How does a binder grip a surface where charged and polar side chains mingle with greasy ones, and where backbone is also on offer? Each polar group it buries gives up water and needs a partner in return. That is the problem posed by our target, a FimD/PapC C-terminal domain-containing protein from Morganellaceae.

Target sequence: MKKGYKLLITLKTPDNKEIPLGAKATMGGDTEYLVSNFNTLYFIADKEKGDIRVTWKQDGNMQQCIIRYDITGTLPTNGIYITKLNCQREI

Starting nanobody: QVQLVESGGGPVEAGGSLRLSCAASGRTSSIKTMAWFRQAPGKEREFLSVLYWRTGSTSIADSVKGRFTMSRDPAKITVYLQMNGLKPEDTAVYYCAADKEYILGPITGSYLYDDWGQGTQVTVSS

The predicted pose of the binder on its target:
Amino acid sequence: MKKGYKLLITLKTPDNKEIPLGAKATMGGDTEYLVSNFNTLYFIADKEKGDIRVTWKQDGNMQQCIIRYDITGTLPTNGIYITKLNCQREI
Amino acid sequence: QVQLVESGGGPVEAGGSLRLSCAASGRTSSIKTMAWFRQAPGKEREFLSVLYWRTGSTSIADSVKGRFTMSRDPAKITVYLQMNGLKPEDTAVYYCAADKEYILGPITGSYLYDDWGQGTQVTVSS
Repeated sequence: MKKGYKLLITLKTPDNKEIPLGAKATMGGDTEYLVSNFNTLYFIADKEKGDIRVTWKQDGNMQQCIIRYDITGTLPTNGIYITKLNCQREI
Repeated sequence: QVQLVESGGGPVEAGGSLRLSCAASGRTSSIKTMAWFRQAPGKEREFLSVLYWRTGSTSIADSVKGRFTMSRDPAKITVYLQMNGLKPEDTAVYYCAADKEYILGPITGSYLYDDWGQGTQVTVSS
């Protein structure tokens, strides 16, 4: 069985606003990860590429953005893939 | 801190060629990603190309593919944008950008890059 891919992601948004601490990240499975301080997300993915959905509440409204990643053909640093990625808002 | 200085812009006739340079100085050992953008008056900055220092691999935007090529000189910490077949629509300020992280996903957002040069003007006459 293949081990998961350990991602350490610095999240960026087009408006440069921080994603709230505790925003939830998933790829559709049962496992959820939480965005930590400084827009940082540690996520264990089962694929080399895919979409991570990040959700949170702001002013009573659900907010969402999508991280698209692709680590195909890249090498990790000490077993971790370290990257900055856009979290694209959806309507 | 990283400082980026673009050069090589200027006036050029349609169909002509220019080679832009971007020299990096300061804490250049931290650079992982370098990119070229351009901005025409009244428009947002448009992504053109990116280079990853570890491998030297590049990617180019579809809008300029076949006409523009990005390259580097690792001895000088310098990247180049070779622009061929220039059109009046290519008239813009061309910017060099850099970042201390790799971007393993969509690369076109200017907000993804922390370090920017002051830009160099390219003007293509018909």

Nothing here is measured in a lab: structures and outcomes alike are computed. Numbering is sequential along each chain, with no antibody scheme. Each mutant is made from, and compared with, the best so far, which we call the working design.

## Tyr111Phe

The binder's Tyr111, in CDR3, lies against target Lys12, Thr13, Pro14 and Asn86, and hydrogen-bonds to Asn86. Is the predicted effect of Tyr111Phe on affinity positive, negative or null?

Positive, and we keep it. Phenylalanine retains those neighbours without the hydrogen bond. Perhaps the hydroxyl costs more to bury than its bond repays.

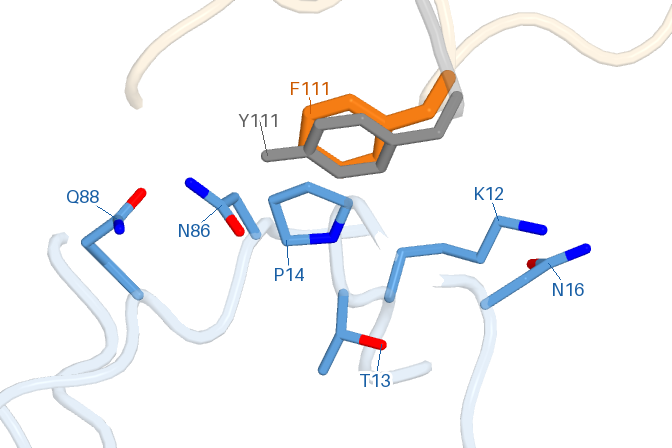
Tyr111Phe, old side chain gray and new orange, with target residues including Lys12, Pro14 and Asn86 in blue. In every panel, a dashed line is a polar contact in that particular model; the text follows the consensus of the predictions, so the two can differ.

## Glu101Trp

Glu101, in CDR3, hydrogen-bonds to target Thr10 and rests against Lys84. Would you keep Glu101Trp or drop it?

Drop it; predicted binding suffers. Tryptophan meets Ile82 and Lys84, but its bulky ring apparently fails to compensate for the lost bond and charge.

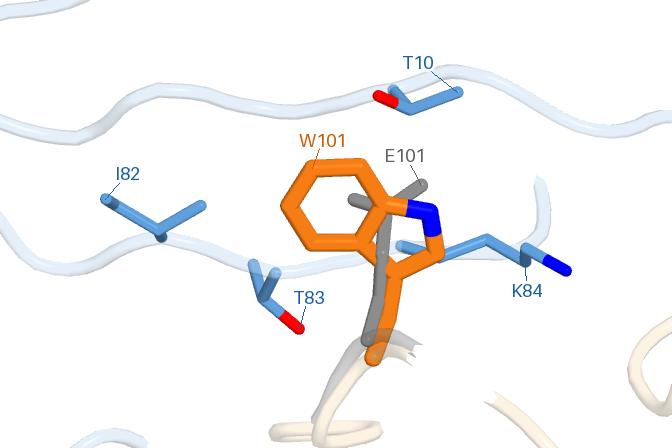
Glu101Trp beside target Thr10, Ile82 and Lys84.

## Asp99Ser

Asp99, in CDR3, forms a salt bridge with target Lys84. What does Asp99Ser do to complex formation?

It is predicted to be disfavoured, so aspartate stays. The mutant has no reliable modelled pose, but neutral serine cannot supply the charge pairing, which probably matters.

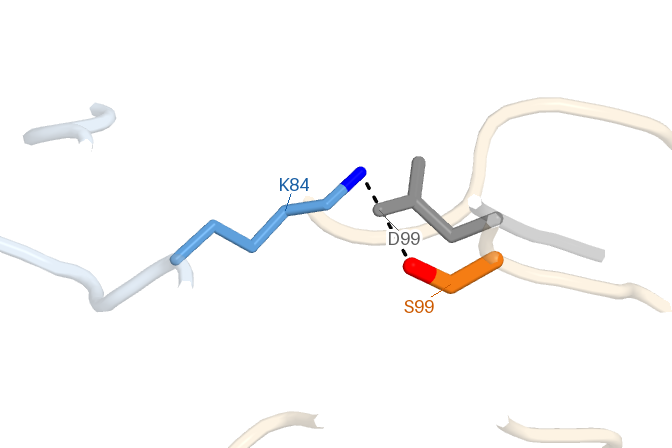
Asp99Ser beside target Lys84.

## Glu101Phe

Return to Glu101, with its bond to target Thr10 and contact with Lys84. Does Glu101Phe affect predicted binding?

It doesn't appear to, and the working design stands. The ring touches Thr10, Ile82, Thr83 and Lys84, so broader packing may just offset the lost polar interaction.

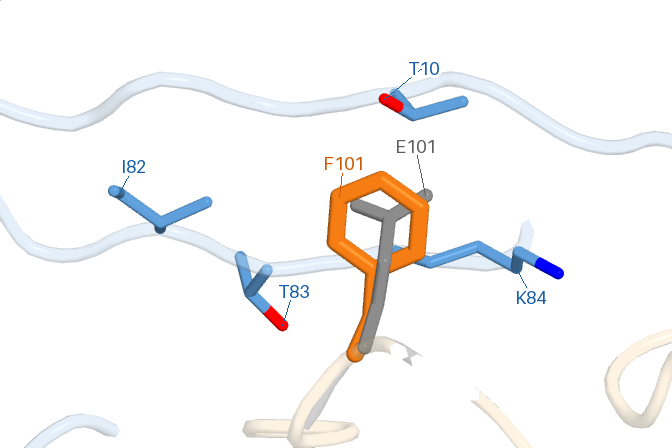
Glu101Phe beside target Thr10, Ile82, Thr83 and Lys84.

## Ile103Gly

Ile103, in CDR3, only grazes target Thr83, Lys84 and Leu85. Does Ile103Gly strengthen predicted binding?

No, it gets far weaker, and we discard the mutant, whose placement is uncertain. Such light contacts hardly explain the loss; glycine may make the loop too flexible.

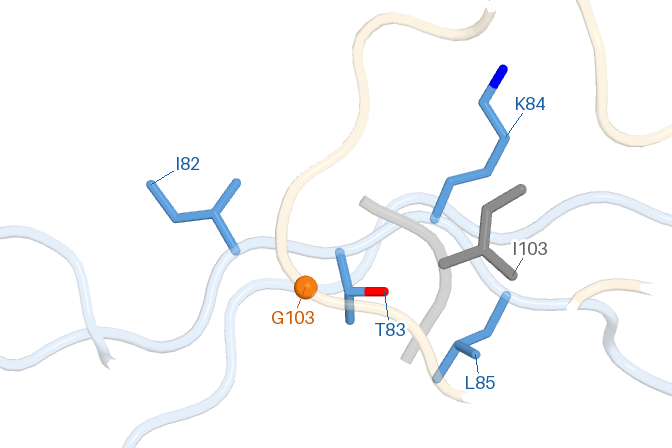
Ile103Gly, laid onto the earlier design's pose, near target Thr83, Lys84 and Leu85.

## Leu104Ser and Gly105Trp

In CDR3, Leu104 touches target Ile71 and Thr83, with backbone hydrogen bonds to Asp70 and Thr83. Gly105 brushes target Arg68, Tyr69, Asp70 and Leu85. How would you rate Leu104Ser with Gly105Trp for predicted affinity?

Strongly negative, most likely, so neither stays. No trustworthy pose emerges. Lost leucine packing, crowding by tryptophan, or both could be responsible.

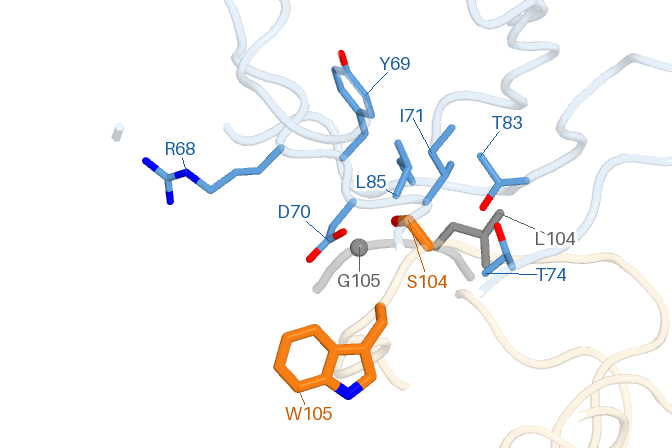
Leu104Ser and Gly105Trp near target Asp70, Ile71 and Thr83.

## Tyr102Leu

Tyr102, in CDR3, hydrogen-bonds through its backbone to target Thr83 and Lys84. Is the predicted effect of Tyr102Leu positive, negative or null?

Positive, and it joins the working design. The backbone bonds persist, while Tyr52, Thr55 and Ser57 of CDR2 gain contacts along target Gly73 to Leu75. The smaller side chain may let CDR2 settle closer, although the Glu101 bond to target Thr10 and the Asp114 salt bridge to target Lys84 are lost.

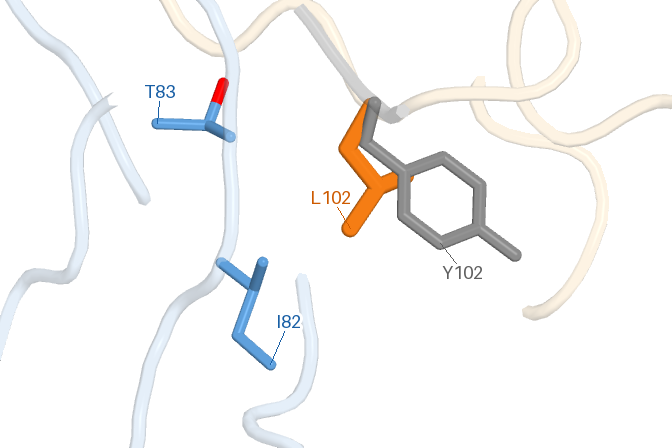
Tyr102Leu beside target Ile82 and Thr83.

## Phe111Tyr

Phe111 sits against target Lys12, Thr13, Pro14 and Asn86. Would you keep Phe111Tyr or drop it?

Drop it; predicted binding suffers. The hydrogen bond to Asn86 returns, with small contact shifts elsewhere in CDR3. Again the hydroxyl seems not to pay for itself.

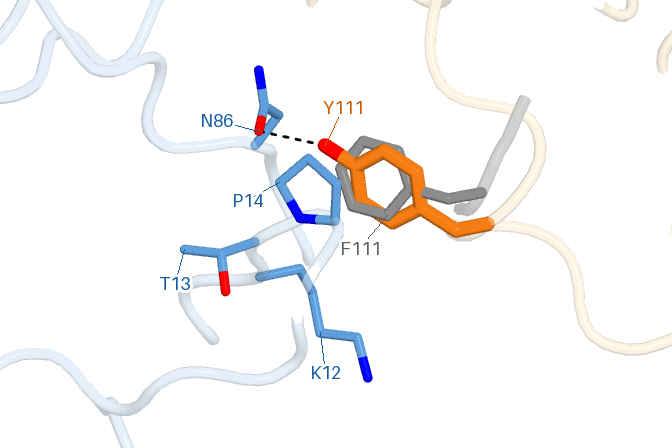
Phe111Tyr beside target Lys12, Thr13, Pro14 and Asn86.

## Ser57Tyr and Ile107Glu

Ser57, in CDR2, touches target Gly73 and hydrogen-bonds to its backbone; Ile107, in CDR3, leans on target Arg68. What do Ser57Tyr and Ile107Glu together do to complex formation?

It is predicted to be favoured, and both carry forward. Tyr57 covers Thr72 and Gly73, while Glu107 finds no lasting partner. Binder Thr55, Leu102 and Thr108 also gain contacts. A ring lying over the target loop is a plausible reason, but we cannot divide the credit.

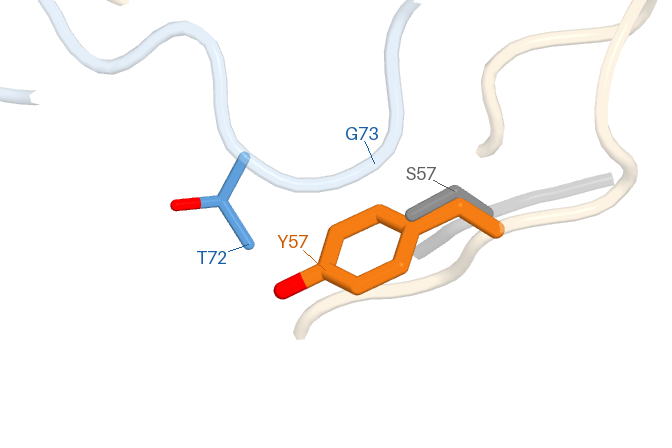
Ser57Tyr beside target Thr72 and Gly73.

## Phe111Trp

Phe111 still meets target Lys12, Thr13, Pro14 and Asn86. Does Phe111Trp affect predicted binding?

It seems to: binding weakens, so phenylalanine stays. Tryptophan keeps only Pro14 and Asn86, suggesting that the larger ring fits this patch less well.

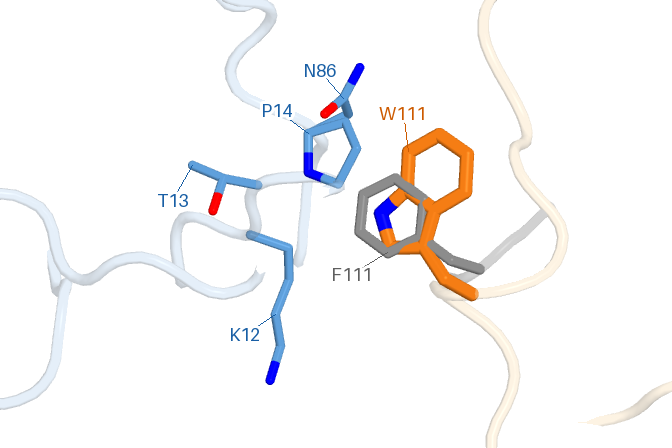
Phe111Trp beside target Lys12, Thr13, Pro14 and Asn86.

## Tyr57Leu and Ile103Thr

Tyr57 covers target Thr72 and Gly73, and Ile103 now rests on target Lys84. Does Tyr57Leu with Ile103Thr strengthen predicted binding?

No, it gets much weaker, and both are dropped. Leu57 reaches only Gly73, Thr103 still touches Lys84, and binder Thr55 lets go of target Gly73 and Thr74. CDR2 appears to loosen, though either edit could be responsible.

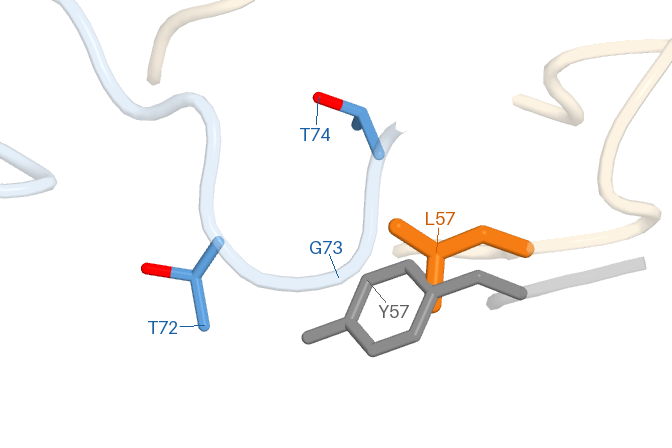
Tyr57Leu beside target Thr72, Gly73 and Thr74.

## Tyr52His

Tyr52, in CDR2, presses against target Thr74. How would you rate Tyr52His for predicted affinity?

Strongly negative, most likely, so tyrosine remains. The smaller, more polar histidine makes no stable contact, and binder Thr55 loses target Gly73 and Thr74. Tyr52 may brace its neighbours against that loop.

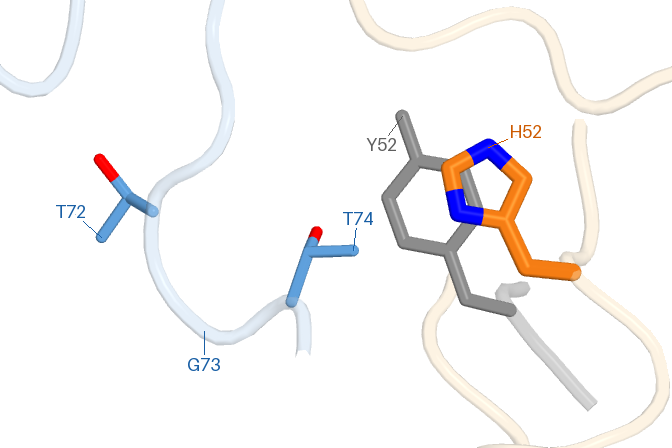
Tyr52His beside target Thr72, Gly73 and Thr74.

## Leu104His

Leu104 nestles among target Ile71, Thr74 and Thr83, its backbone bonded to Asp70 and Thr83. Is the predicted effect of Leu104His positive, negative or null?

Negative, by a wide margin, and we discard it. Histidine keeps the same contacts, but binder Thr55 and Leu102 both lose target Thr74. A polar ring may be costly to bury here and may displace its neighbours.

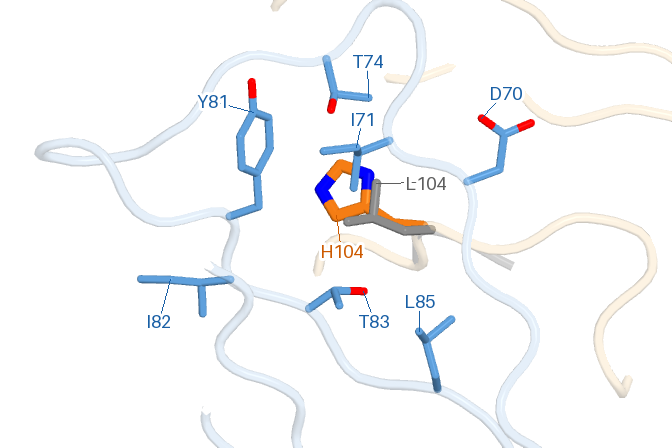
Leu104His among target Asp70, Ile71, Thr74 and Thr83.

## Glu101Val

Glu101 now touches only target Lys84. Would you keep Glu101Val or drop it?

Keep it; predicted binding improves. Valine contacts Ile82, Thr83 and Lys84, and binder Leu102 gains a backbone bond to Ile82, although binder Lys100 comes near the like-charged Lys84. Valine is compact and favours extended backbone, so it may aid strand pairing where the rings tried earlier, in a different background, brought no gain.

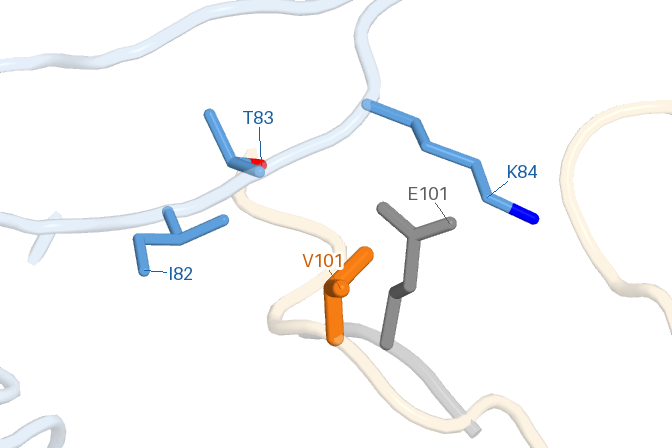
Glu101Val beside target Ile82, Thr83 and Lys84.

## Leu102Ala

Leu102 touches target Thr74, and its backbone bonds to Ile82, Thr83 and Lys84. What does Leu102Ala do to complex formation?

It is predicted to be heavily disfavoured, so leucine stays. Only the bond to Thr83 survives, and binder Val101 loses target Ile82. Leucine's side chain probably holds the backbone in place: tyrosine may be too large for this job, and alanine too small.

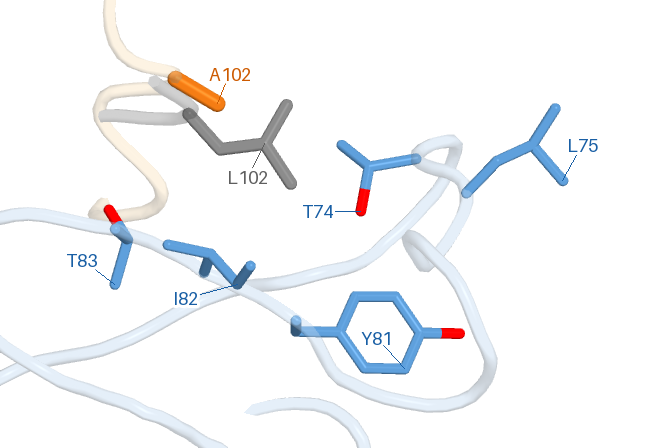
Leu102Ala near target Thr74, Ile82 and Thr83.

## Arg54Phe and Leu102Val

Arg54, in CDR2, lies on target Leu75 and hydrogen-bonds to the Pro76 backbone. Leu102 has its Thr74 contact and bonds along target Ile82 to Lys84. Does Arg54Phe with Leu102Val affect predicted binding?

It seems to: binding weakens, and neither is kept. Phe54 has no steady partner, and Val102 retains Thr74 and Thr83 but loses the bonds to Ile82 and Lys84. The target's Asp70 backbone bond also shifts from binder Leu104 to Gly105. Either edit could account for the decline.

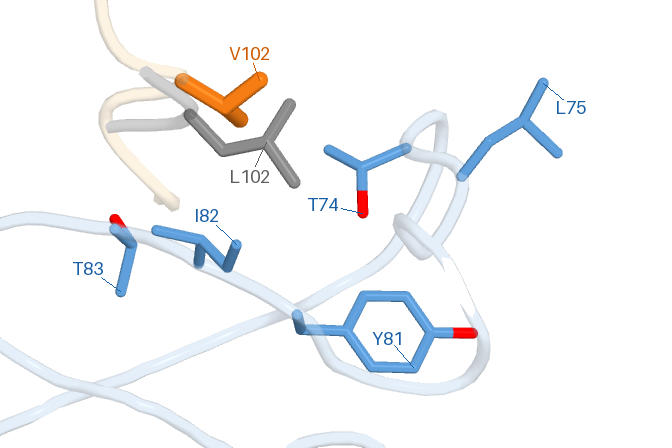
Leu102Val near target Thr74, Ile82 and Thr83.

## Leu104Phe and Phe111Gln

Leu104 contacts target Tyr69, Asp70, Ile71, Thr74 and Thr83, with backbone bonds to Asp70 and Thr83. Phe111 covers target Lys12 to Pro14 and Asn86. Does Leu104Phe with Phe111Gln strengthen predicted binding?

No, it gets weaker, and we drop both. Phe104 adds Leu85 but loses the backbone bonds, while Gln111 trades the ring's packing for a hydrogen bond to Asn86. Binder Thr108 also loses contacts. Both edits plausibly contribute.

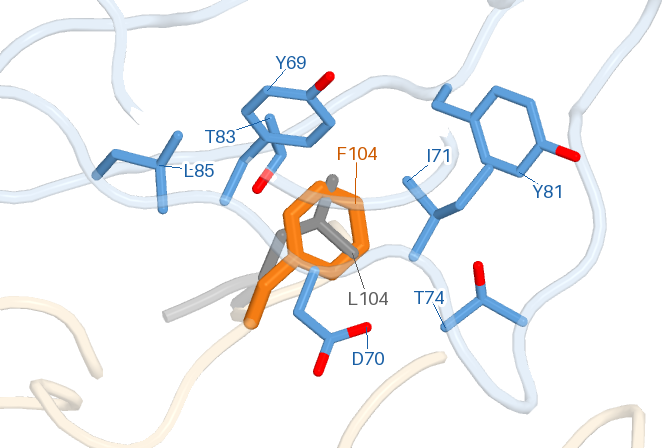
Leu104Phe among target Tyr69, Asp70, Ile71, Thr83 and Leu85.

## What the target wants

The best design carries Ser57Tyr, Glu101Val, Tyr102Leu, Ile107Glu and Tyr111Phe. Its modelled interface is confident, and it is predicted to bind far better than the start.

Final sequence: QVQLVESGGGPVEAGGSLRLSCAASGRTSSIKTMAWFRQAPGKEREFLSVLYWRTGYTSIADSVKGRFTMSRDPAKITVYLQMNGLKPEDTAVYYCAADKVLILGPETGSFLYDDWGQGTQVTVSS

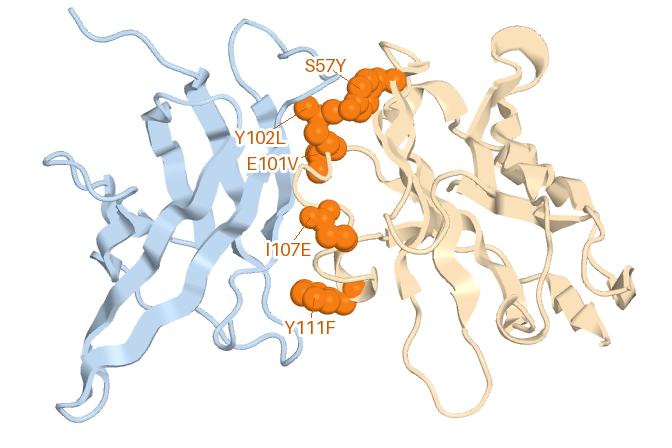
The final complex, target pale blue and binder pale orange, with side chains that differ from the start as orange spheres.

The predictions favour a CDR3 whose backbone pairs with target Asp70 and Ile82 to Lys84, supported by aliphatic side chains: valine at 101, leucine at 102 and 104, and isoleucine at 103. Target Lys84 wants an acidic partner at 99, and also pairs with binder Asp114 in the final model. The patch around target Pro14 and Asn86 prefers phenylalanine at 111. In CDR2, Tyr52, Arg54, Thr55 and Tyr57 hold the target loop from Thr72 to Pro76, with the firmest evidence for Tyr52.

The predictions argue against tryptophan at 101 or 111, a hydroxyl on the ring at 111, histidine at 52 or 104, losing the charge at 99, and cutting 102 back to alanine or 103 to glycine.